The target is a Roadblock/LAMTOR2 domain-containing protein from Nitrosarchaeum sp.

Target sequence: MISYDEICEVLLRVDPSIRYVGILDGEKITFRKRTGLYSLLNTSENVKSATHALMRWQSRRVFAAKFGMPLYAMAEYKLIKRVTMQLKGNVILLVSMDKDAPHDKIIKKLLKIKEKLSTDT

Starting nanobody binder, numbered sequentially: EVQLQASGGGLVQPGGSLRLSCAASGITVGNNVMSWYRQAPGKQREVVATISPHVPPVYQDSVEGRFTISRDMAKNTVYLQMNSLKPEDTAVYFCNAFVTSPGPADYWGQGTQVTVSS

A model of the two together, with the target as the first chain:
């Protein structure tokens, strides 16, 4: 049985440009961040950010009957890139990465790992 | 109690190969997240490859197709096979173990120098 701490660390290690991986399950957030990284958000800001990402994810599901379920969402800021995925059920995966990260390649790898975790556990 | 001993570094010409070894004690390499990191002069330490119990090995983009991480359960050792080496692979390479019991913690080996130069 794989823990959320292990999931976060494995995903964090997909690419050195990944800054942070978080899992929001209910009101609880589990996260890992790049070693030596100066955090842009404090703990309460991270919880708020994760909660808002869940709300946006739920909003995207409104058209799932027409478009299919959403696979990921990305926001590109001047300083970072942020990706949201559903891990399972109402559990949300959040990934932030450097502004120059190869996000297309990273997202493909994250989706593959997510798929493996859902089939083998 | 956890100890990681990295070895196998050296000087090699571009296009050459090296195999790094990380012998572990105090943990089982098959049950934990094992990684190779590298640190080039003046740069931050960065993850190169990761092997873990539940998913296929993962590689940073710049080494994918050239490097292979593997493990030998009987010897409790993790390997990094490095092929088609380039000057930009020059760095000190570190073995890392990430464990979750009793709580999340990292353990680091001493580095082994890899130099790719003509």
């Amino acid at each position: 049985m794989i823990s959320y701490d292990e999931i976060c660390e494995v995903l964090l290690r997909v690419d050195p440009s990944i800054r942070y991986v978080g899992i929001l399950d209910g009101e609880k957030i589990t996260f890992r961040k790049r070693t030596g990284l100066y955090s842009l958000l404090n703990t309460s800001e991270n919880v708020k950010s994760a909660t808002h990402a869940l709300m946006r994810w739920q909003s995207r599901r409104v058209f799932a009957a027409k478009f299919g379920m959403p696979l990921y969402a990305m926001a590109e800021y001047k300083l970072i890139k942020r990706v949201t995925m559903q891990l399972k059920g109402n559990v949300i995966l959040l990934v932030s990465m450097d502004k120059d990260a190869p996000h297309d390649k990273i997202i493909k790898k994250l989706l593959k790992i997510k798929e493996k975790l859902s089939t083998d556990t | 109690e956890v100890q990681l001993q990295a070895s196998g570094g050296g000087l090699v010409q571009p296009g050459g190969s090296l195999r790094l070894s990380c012998a572990a004690s105090g943990i089982t390499v098959g049950n934990n997240v094992m990684s190779w990191y590298r640190q080039a002069p003046g740069k931050q330490r960065e993850v190169v490859a990761t092997i873990s119990p539940h998913v296929p090995p993962v590689y940073q983009d710049s080494v994918e197709g050239r490097f292979t991480i593997s493990r030998d359960m009987a010897k409790n050792t993790v390997y990094l096979q490095m092929n088609s080496l380039k000057p930009e692979d020059t760095a000190v390479y570190f073995c890392n173990a990430f464990v979750t019991s009793p709580g999340p913690a990292d353990y680091w080996g001493q580095g082994t120098q890899v130099t790719v130069s003509s």

All structures and outcomes below are computational predictions, and none has been measured in an assay.

## Mutant 1: positions 59 and 100

The binder changes Tyr59→Leu in CDR2 and Thr100→Leu in CDR3 together outperform the starting design in silico, and the mutant becomes the current lead. Thr100 only grazes the target, whereas Leu100 rests against target Asp5 and Glu6, plausibly covering the nonpolar stems of these acidic side chains. Position 59 gives up a backbone hydrogen bond to target Lys109. Elsewhere, binder Ser52 and Pro53 engage target Glu6, while binder Val33 leaves it and binder Asp106 loses a salt bridge to target Arg32. Neither change can be credited alone.

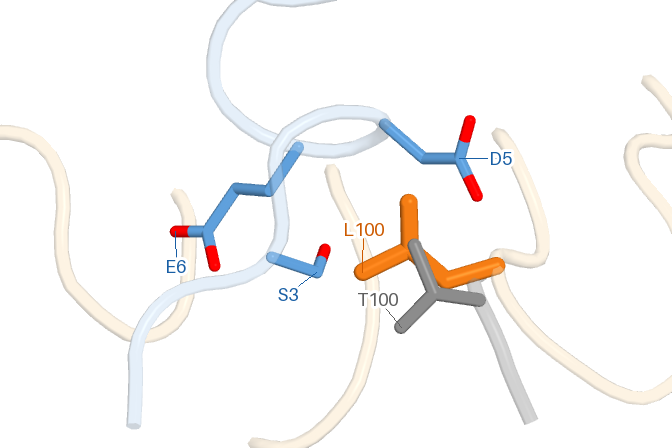
Binder Thr100→Leu beside target Ser3, Asp5 and Glu6, with the old side chain gray, the new one orange and target residues blue. In every panel, a dashed line is a polar contact in that particular model; only those that persist from model to model count as bonds in the text.

## Mutant 2: position 54

His54→Tyr in CDR2 is computed to be about neutral, so the current lead is kept. Both rings lie against target Ile2 and Glu6 and form a hydrogen bond with Glu6, although the tyrosine version lacks the backbone hydrogen bond. Binder Ser52 and Pro53 disengage from Glu6, while new packing appears against target Arg13 and Pro16. These shifts may offset one another.

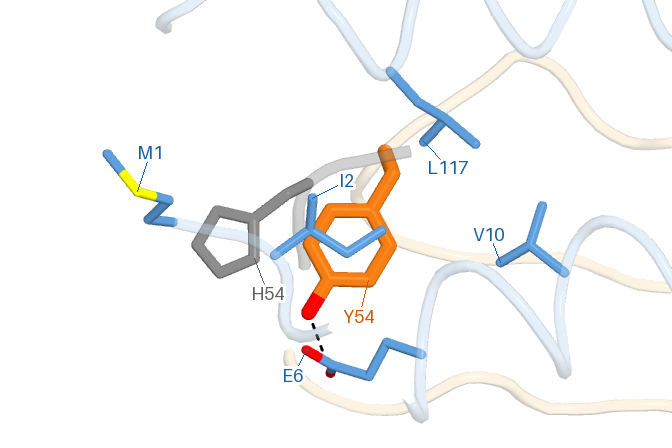
His54→Tyr with target Ile2, Glu6, Val10 and Leu117.

## Mutant 3: positions 54 and 100

With His54→Ala and Leu100→Tyr, the design is expected to be a much weaker binder, and it is set aside. No reliable complex is predicted. Alanine lacks the ring that meets target Ile2 and Glu6, and tyrosine may be too bulky for the place leucine occupies beside target Asp5 and Glu6. Either change could be responsible.

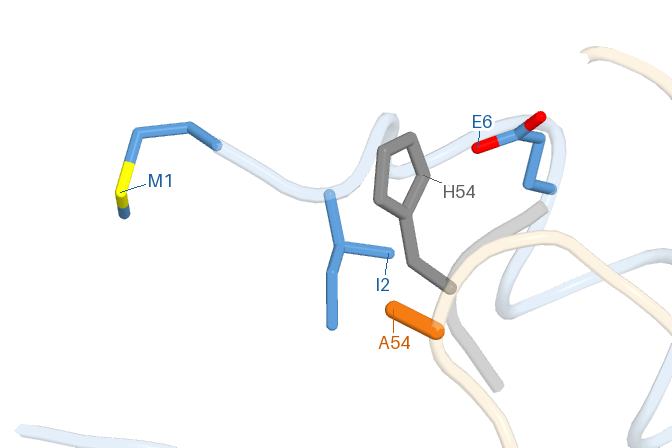
His54→Ala near target Met1, Ile2 and Glu6.

## Mutant 4: positions 52 and 53

The CDR2 pair Ser52→Asp and Pro53→Gly underperforms the current lead by a wide margin in silico. The binder cannot be placed with confidence. In the lead, both residues touch target Glu6, with serine supplying a hydrogen bond. Aspartate would instead bring a negative charge to that carboxylate, and glycine would remove the proline ring and probably loosen the loop.

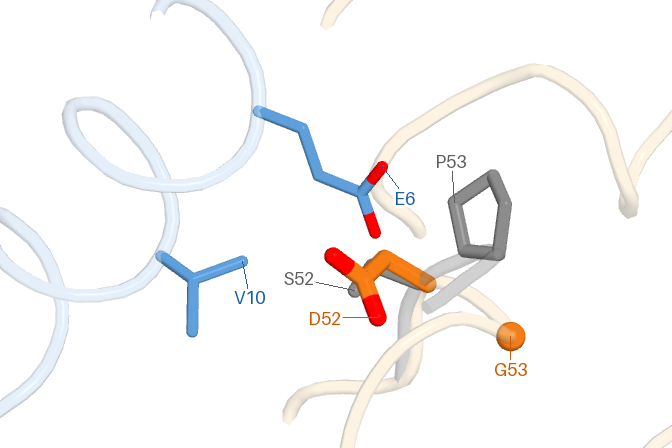
Ser52→Asp and Pro53→Gly, overlaid on the earlier design's pose, with target Glu6 and Val10.

## Mutant 5: positions 55 and 58

Val55→Leu with Val58→Glu, both in CDR2, is computed to be strongly unfavorable and is discarded. The binding geometry becomes uncertain. In the lead, Val55 nestles against target Glu6, Ile7 and Val10 while its backbone hydrogen-bonds to Glu6, and Val58 meets target Val14. Leucine may crowd the first site, and glutamate would put a charge against a nonpolar side chain at the second.

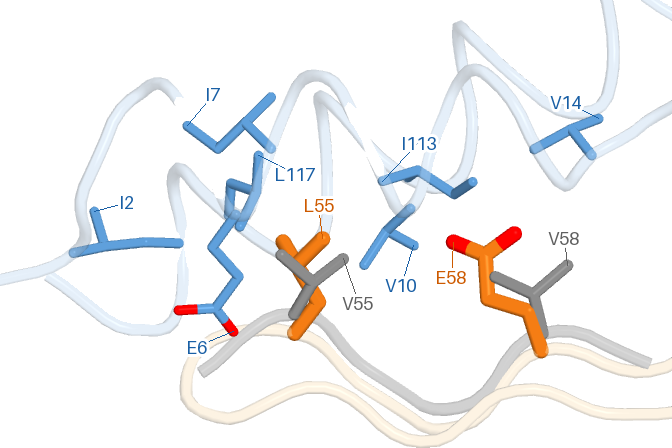
Val55→Leu and Val58→Glu, overlaid on the earlier design's pose, with target Glu6, Ile7, Val10 and Val14.

## Mutant 6: positions 33 and 100

Combining Val33→Asn in CDR1 with Leu100→Ile gives a design that is expected to be a far weaker binder than the current lead. The prediction yields no dependable arrangement of the chains. Asparagine puts a polar amide where valine contacts target Val10, a likely mismatch. Isoleucine stays hydrophobic, but its earlier branch point may fit differently against target Asp5 and Glu6.

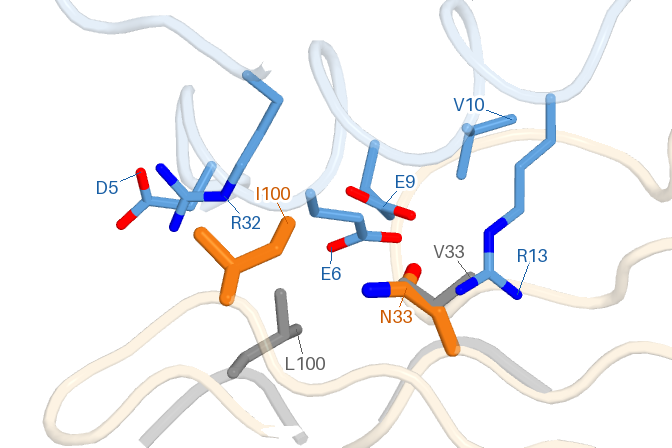
Val33→Asn and Leu100→Ile, overlaid on the earlier design's pose, with target Asp5, Glu6, Glu9 and Val10.

## Mutant 7: position 54

On its own, His54→Asn underperforms in silico and is not retained. Asparagine preserves the hydrogen bonding to target Glu6 and the contact with target Ile2, but no longer packs against Glu6. Since tyrosine keeps that packing and is tolerated, the broad face of a ring seems to supply something that hydrogen bonds alone do not.

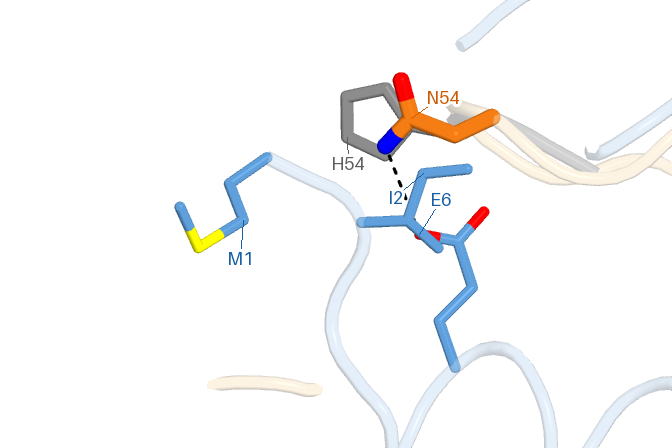
His54→Asn alongside target Met1, Ile2 and Glu6.

## Mutant 8: positions 100 and 103

The CDR3 changes Leu100→Arg and Gly103→Arg are computed to be highly unfavorable, leaving the current lead in place. Arg100 forms a salt bridge with target Asp5 but gives up leucine's contact with target Glu6. Position 103 has no persistent target contact before or after, and binder Val58 separates from target Val14. An exposed salt bridge may be poor compensation for lost packing, although replacing glycine could also strain the loop.

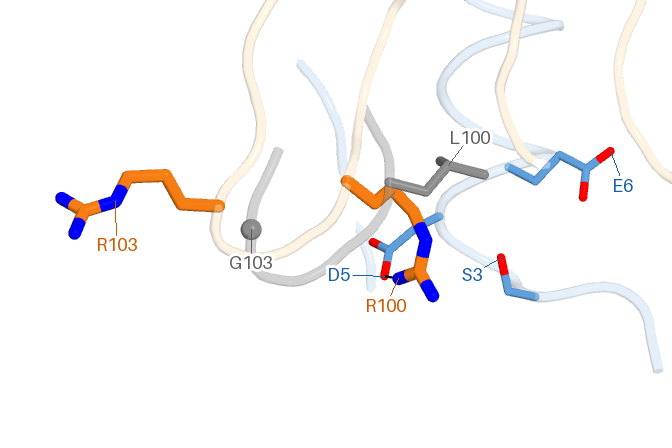
Leu100→Arg and Gly103→Arg with target Ser3, Asp5 and Glu6.

## Mutant 9: positions 50 and 52

Thr50→Ser plus Ser52→Ala in CDR2 markedly underperforms the current lead in silico. The modelled complex is unreliable. Thr50 only brushes target Val10 and Arg13, while alanine at 52 removes the hydroxyl available to target Glu6. That loss may contribute, but mutant 2 tolerates losing the Ser52 contacts, so the interface alone does not explain so large a drop.

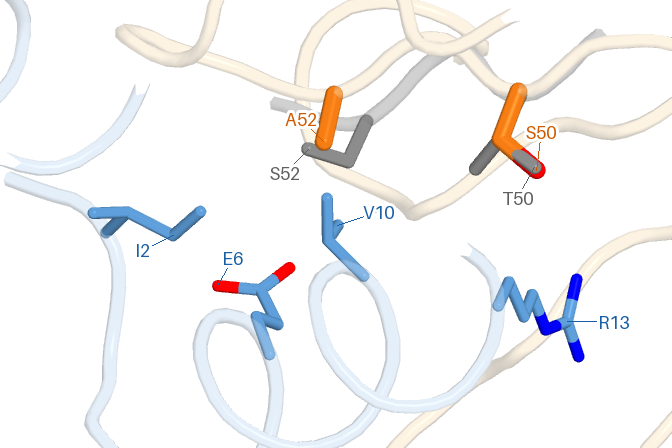
Thr50→Ser and Ser52→Ala near target Ile2, Glu6, Val10 and Arg13.

## Mutant 10: position 58

The single change Val58→Gln is expected to make a much weaker binder and is dropped. No well-defined binding mode remains. Here the effect belongs to one position, where valine sits against target Val14. Glutamine is uncharged, yet longer and more polar, which suggests that this spot needs a compact hydrophobic partner. The same reasoning fits the glutamate in mutant 5.

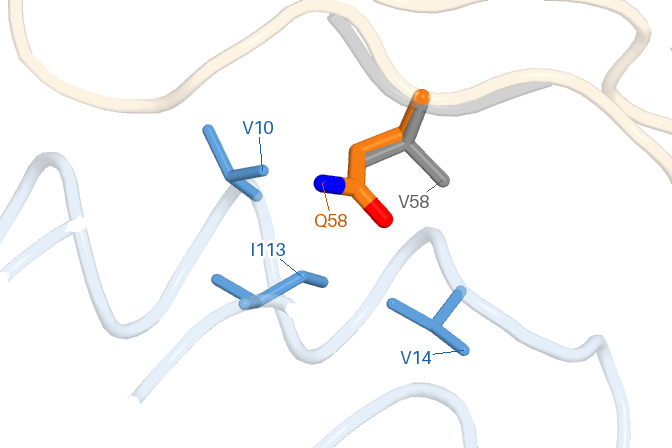
Val58→Gln, overlaid on the earlier design's pose, with target Val10, Val14 and Ile113.

## Mutant 11: positions 33 and 104

Together, Val33→Lys and the CDR3 change Pro104→Asp are computed to be very unfavorable, and neither is adopted. The binder's placement is again uncertain. Lysine replaces the nonpolar partner of target Val10 and would bring a positive charge near target Arg13. Pro104 only skims target Arg32, and although aspartate could in principle pair with that arginine, the combination shows no benefit.

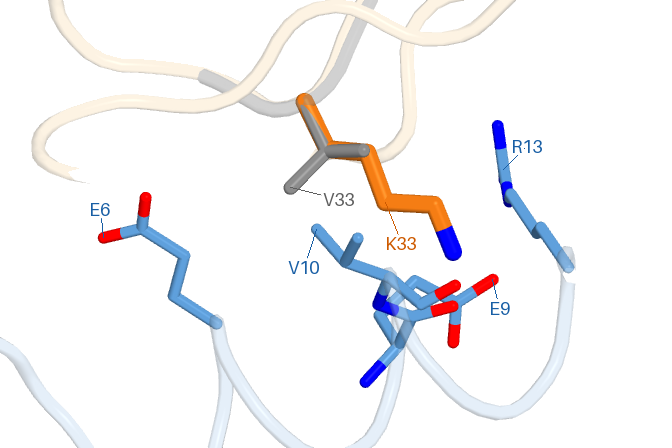
Val33→Lys, overlaid on the earlier design's pose, with target Glu6, Glu9, Val10 and Arg13.

## Mutant 12: positions 33 and 98

A mutant carrying Val33→Leu and, in CDR3, Phe98→Met performs about as well as the current lead in silico and does not replace it. Leu33 extends the contact with target Val10 to Glu9 and Arg13. Met98 keeps phenylalanine's contact with target Glu9 but not with target Arg32. Binder Ser35 and Asn96 lose their hydrogen bonds to Arg13, and binder Leu100 trades target Asp5 for Glu9. Wider hydrophobic coverage may balance these losses.

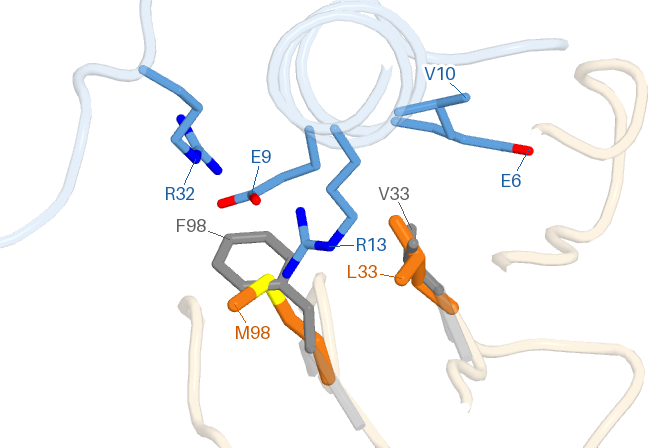
Val33→Leu and Phe98→Met among target Glu9, Val10, Arg13 and Arg32.

## Mutant 13: positions 58 and 98

Val58→Ala with Phe98→Glu is expected to give a substantially weaker binder, so the current lead stands. The prediction does not settle on a credible complex. Alanine may be too short to reach target Val14. Glutamate replaces a ring lying against target Glu9 and Arg32, and may be repelled by Glu9 despite the nearby arginine.

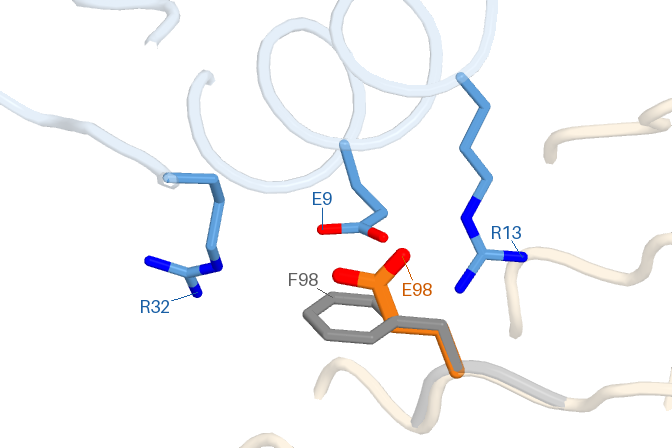
Phe98→Glu, overlaid on the earlier design's pose, with target Glu9, Arg13 and Arg32.

## Mutant 14: positions 59 and 100

The reversion Leu59→Tyr, paired with Leu100→Ser, underperforms in silico and is not kept. Position 59 recovers its backbone hydrogen bond to target Lys109, while Ser100 touches target Glu6 but no longer Asp5. Binder Ser52 and Pro53 release Glu6 and binder Val33 returns to it, largely undoing the rearrangement in mutant 1. This is consistent with a benefit from Leu100, though the two positions again change together.

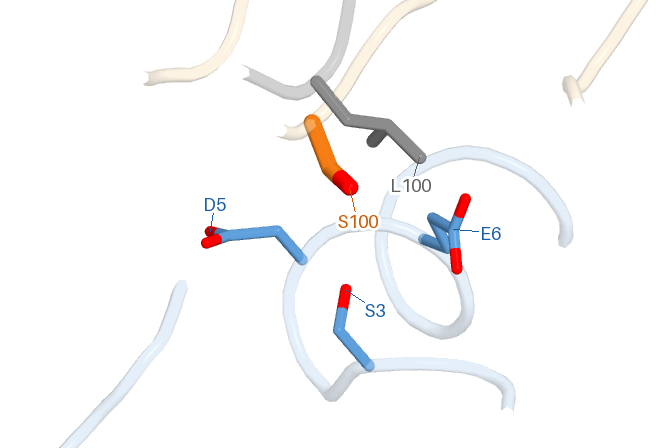
Leu100→Ser beside target Ser3, Asp5 and Glu6.

## Mutant 15: positions 52 and 53

Ser52→Lys and Pro53→Gly are jointly computed to be strongly unfavorable relative to the current lead. No trustworthy pose emerges. Lysine complements the charge of target Glu6 but may be too long for the space serine fills. This mutant shares Gly53 with mutant 4, so losing the proline and its Glu6 contact could also account for both results.

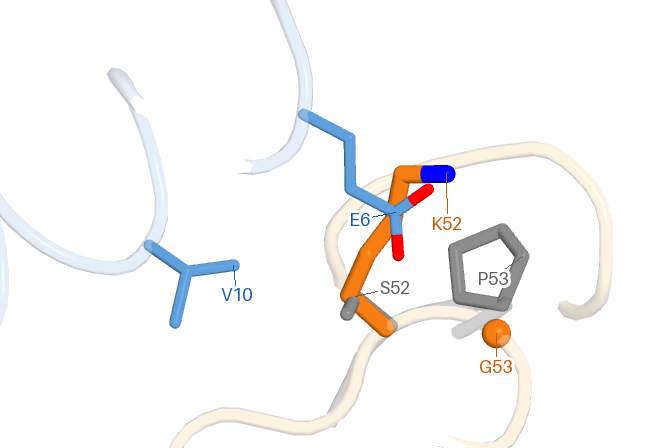
Ser52→Lys and Pro53→Gly, overlaid on the earlier design's pose, with target Glu6 and Val10.

## Mutant 16: positions 33 and 104

With Val33→Ile and Pro104→Glu, the design is expected to be a stronger binder and becomes the current lead. Ile33 retains target Val10 and also reaches Glu6 and Glu9, extending nonpolar contact along the helix. Glu104 turns a marginal contact with target Arg32 into a salt bridge, albeit near the like charge of target Asp5. Binder Pro56 gains target Leu117, while binder Phe98 leaves Arg32 and binder Asp61 loses its salt bridge to target Lys105. Either change, or both, may supply the gain.

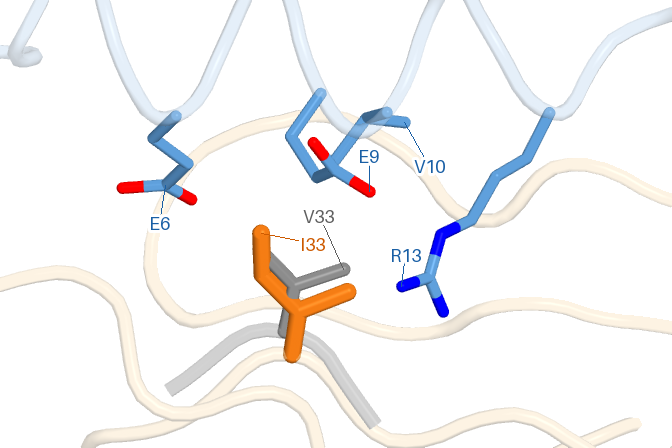
Val33→Ile with target Glu6, Glu9, Val10 and Arg13.

## Mutant 17: position 57

Pro57→Ile in CDR2 outperforms the current lead in silico and is carried forward. Neither residue makes a lasting target contact, so the effect is presumably indirect. Neighboring binder Pro56 now meets target Ile113, and framework Asp61 regains its salt bridge to target Lys105. Removing proline's backbone constraint may let this segment settle against the target's C-terminal helix.

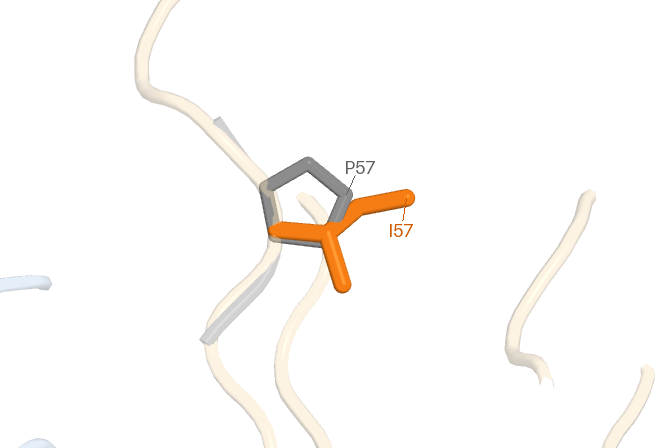
Pro57→Ile, with no target residue close enough to be drawn.

## Mutant 18: positions 52 and 98

Ser52→Lys combined with Phe98→Gly is computed to be severely unfavorable and is set aside. The complex cannot be modelled with confidence. Lysine again displaces the small hydrogen-bonding partner of target Glu6, this time with Pro53 intact, but glycine also removes the side chain that covers target Glu9. The two effects cannot be separated.

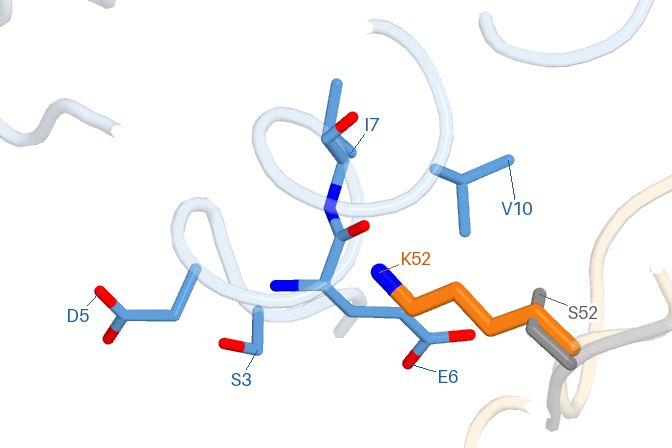
Ser52→Lys, overlaid on the earlier design's pose, with target Asp5, Glu6, Ile7 and Val10.

## The resulting design

The best design overall is mutant 17, which carries Val33→Ile, Pro57→Ile, Tyr59→Leu, Thr100→Leu and Pro104→Glu. It far outperforms the starting nanobody in silico, and its interface is predicted with confidence.

Final sequence: EVQLQASGGGLVQPGGSLRLSCAASGITVGNNIMSWYRQAPGKQREVVATISPHVPIVLQDSVEGRFTISRDMAKNTVYLQMNSLKPEDTAVYFCNAFVLSPGEADYWGQGTQVTVSS

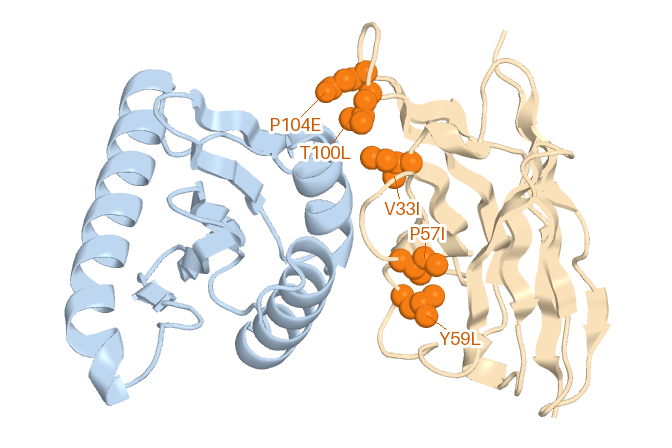
The whole final complex, with the target pale blue, the binder pale orange and side chains that differ from the start as orange spheres.

## What the predictions favor

The interface centers on the target helix running from Asp5 to Val14. Although this surface is rich in charge, the predictions favor close nonpolar packing along it: isoleucine at binder position 33 over Val10, valine at 55 against Ile7 and Val10, valine at 58 against Val14, a large hydrophobic residue at 98 over Glu9, and leucine at 100 beside Asp5 and Glu6. Target Glu6 is best served by binder Ser52, Pro53 and a hydrogen-bonding ring at 54, either histidine or tyrosine.

Polar contacts complete the site. Target Arg13 pairs with binder Ser35, Asn96 and Asp106, and target Arg32 with binder Glu104. On the target's C-terminal helix, binder Asp61 pairs with Lys105 and Lys109, while binder Pro56 covers Ile113, Lys116 and Leu117, apparently helped by isoleucine in place of proline at 57.

The clearest changes to avoid are glutamine at binder position 58 and asparagine at 54, each computed to be unfavorable alone. Paired changes also argue, less directly, against polar residues at 33, replacing Ser52 or Pro53, and glutamate or glycine at 98. Matching the target's charges appears insufficient when it costs an existing packing contact.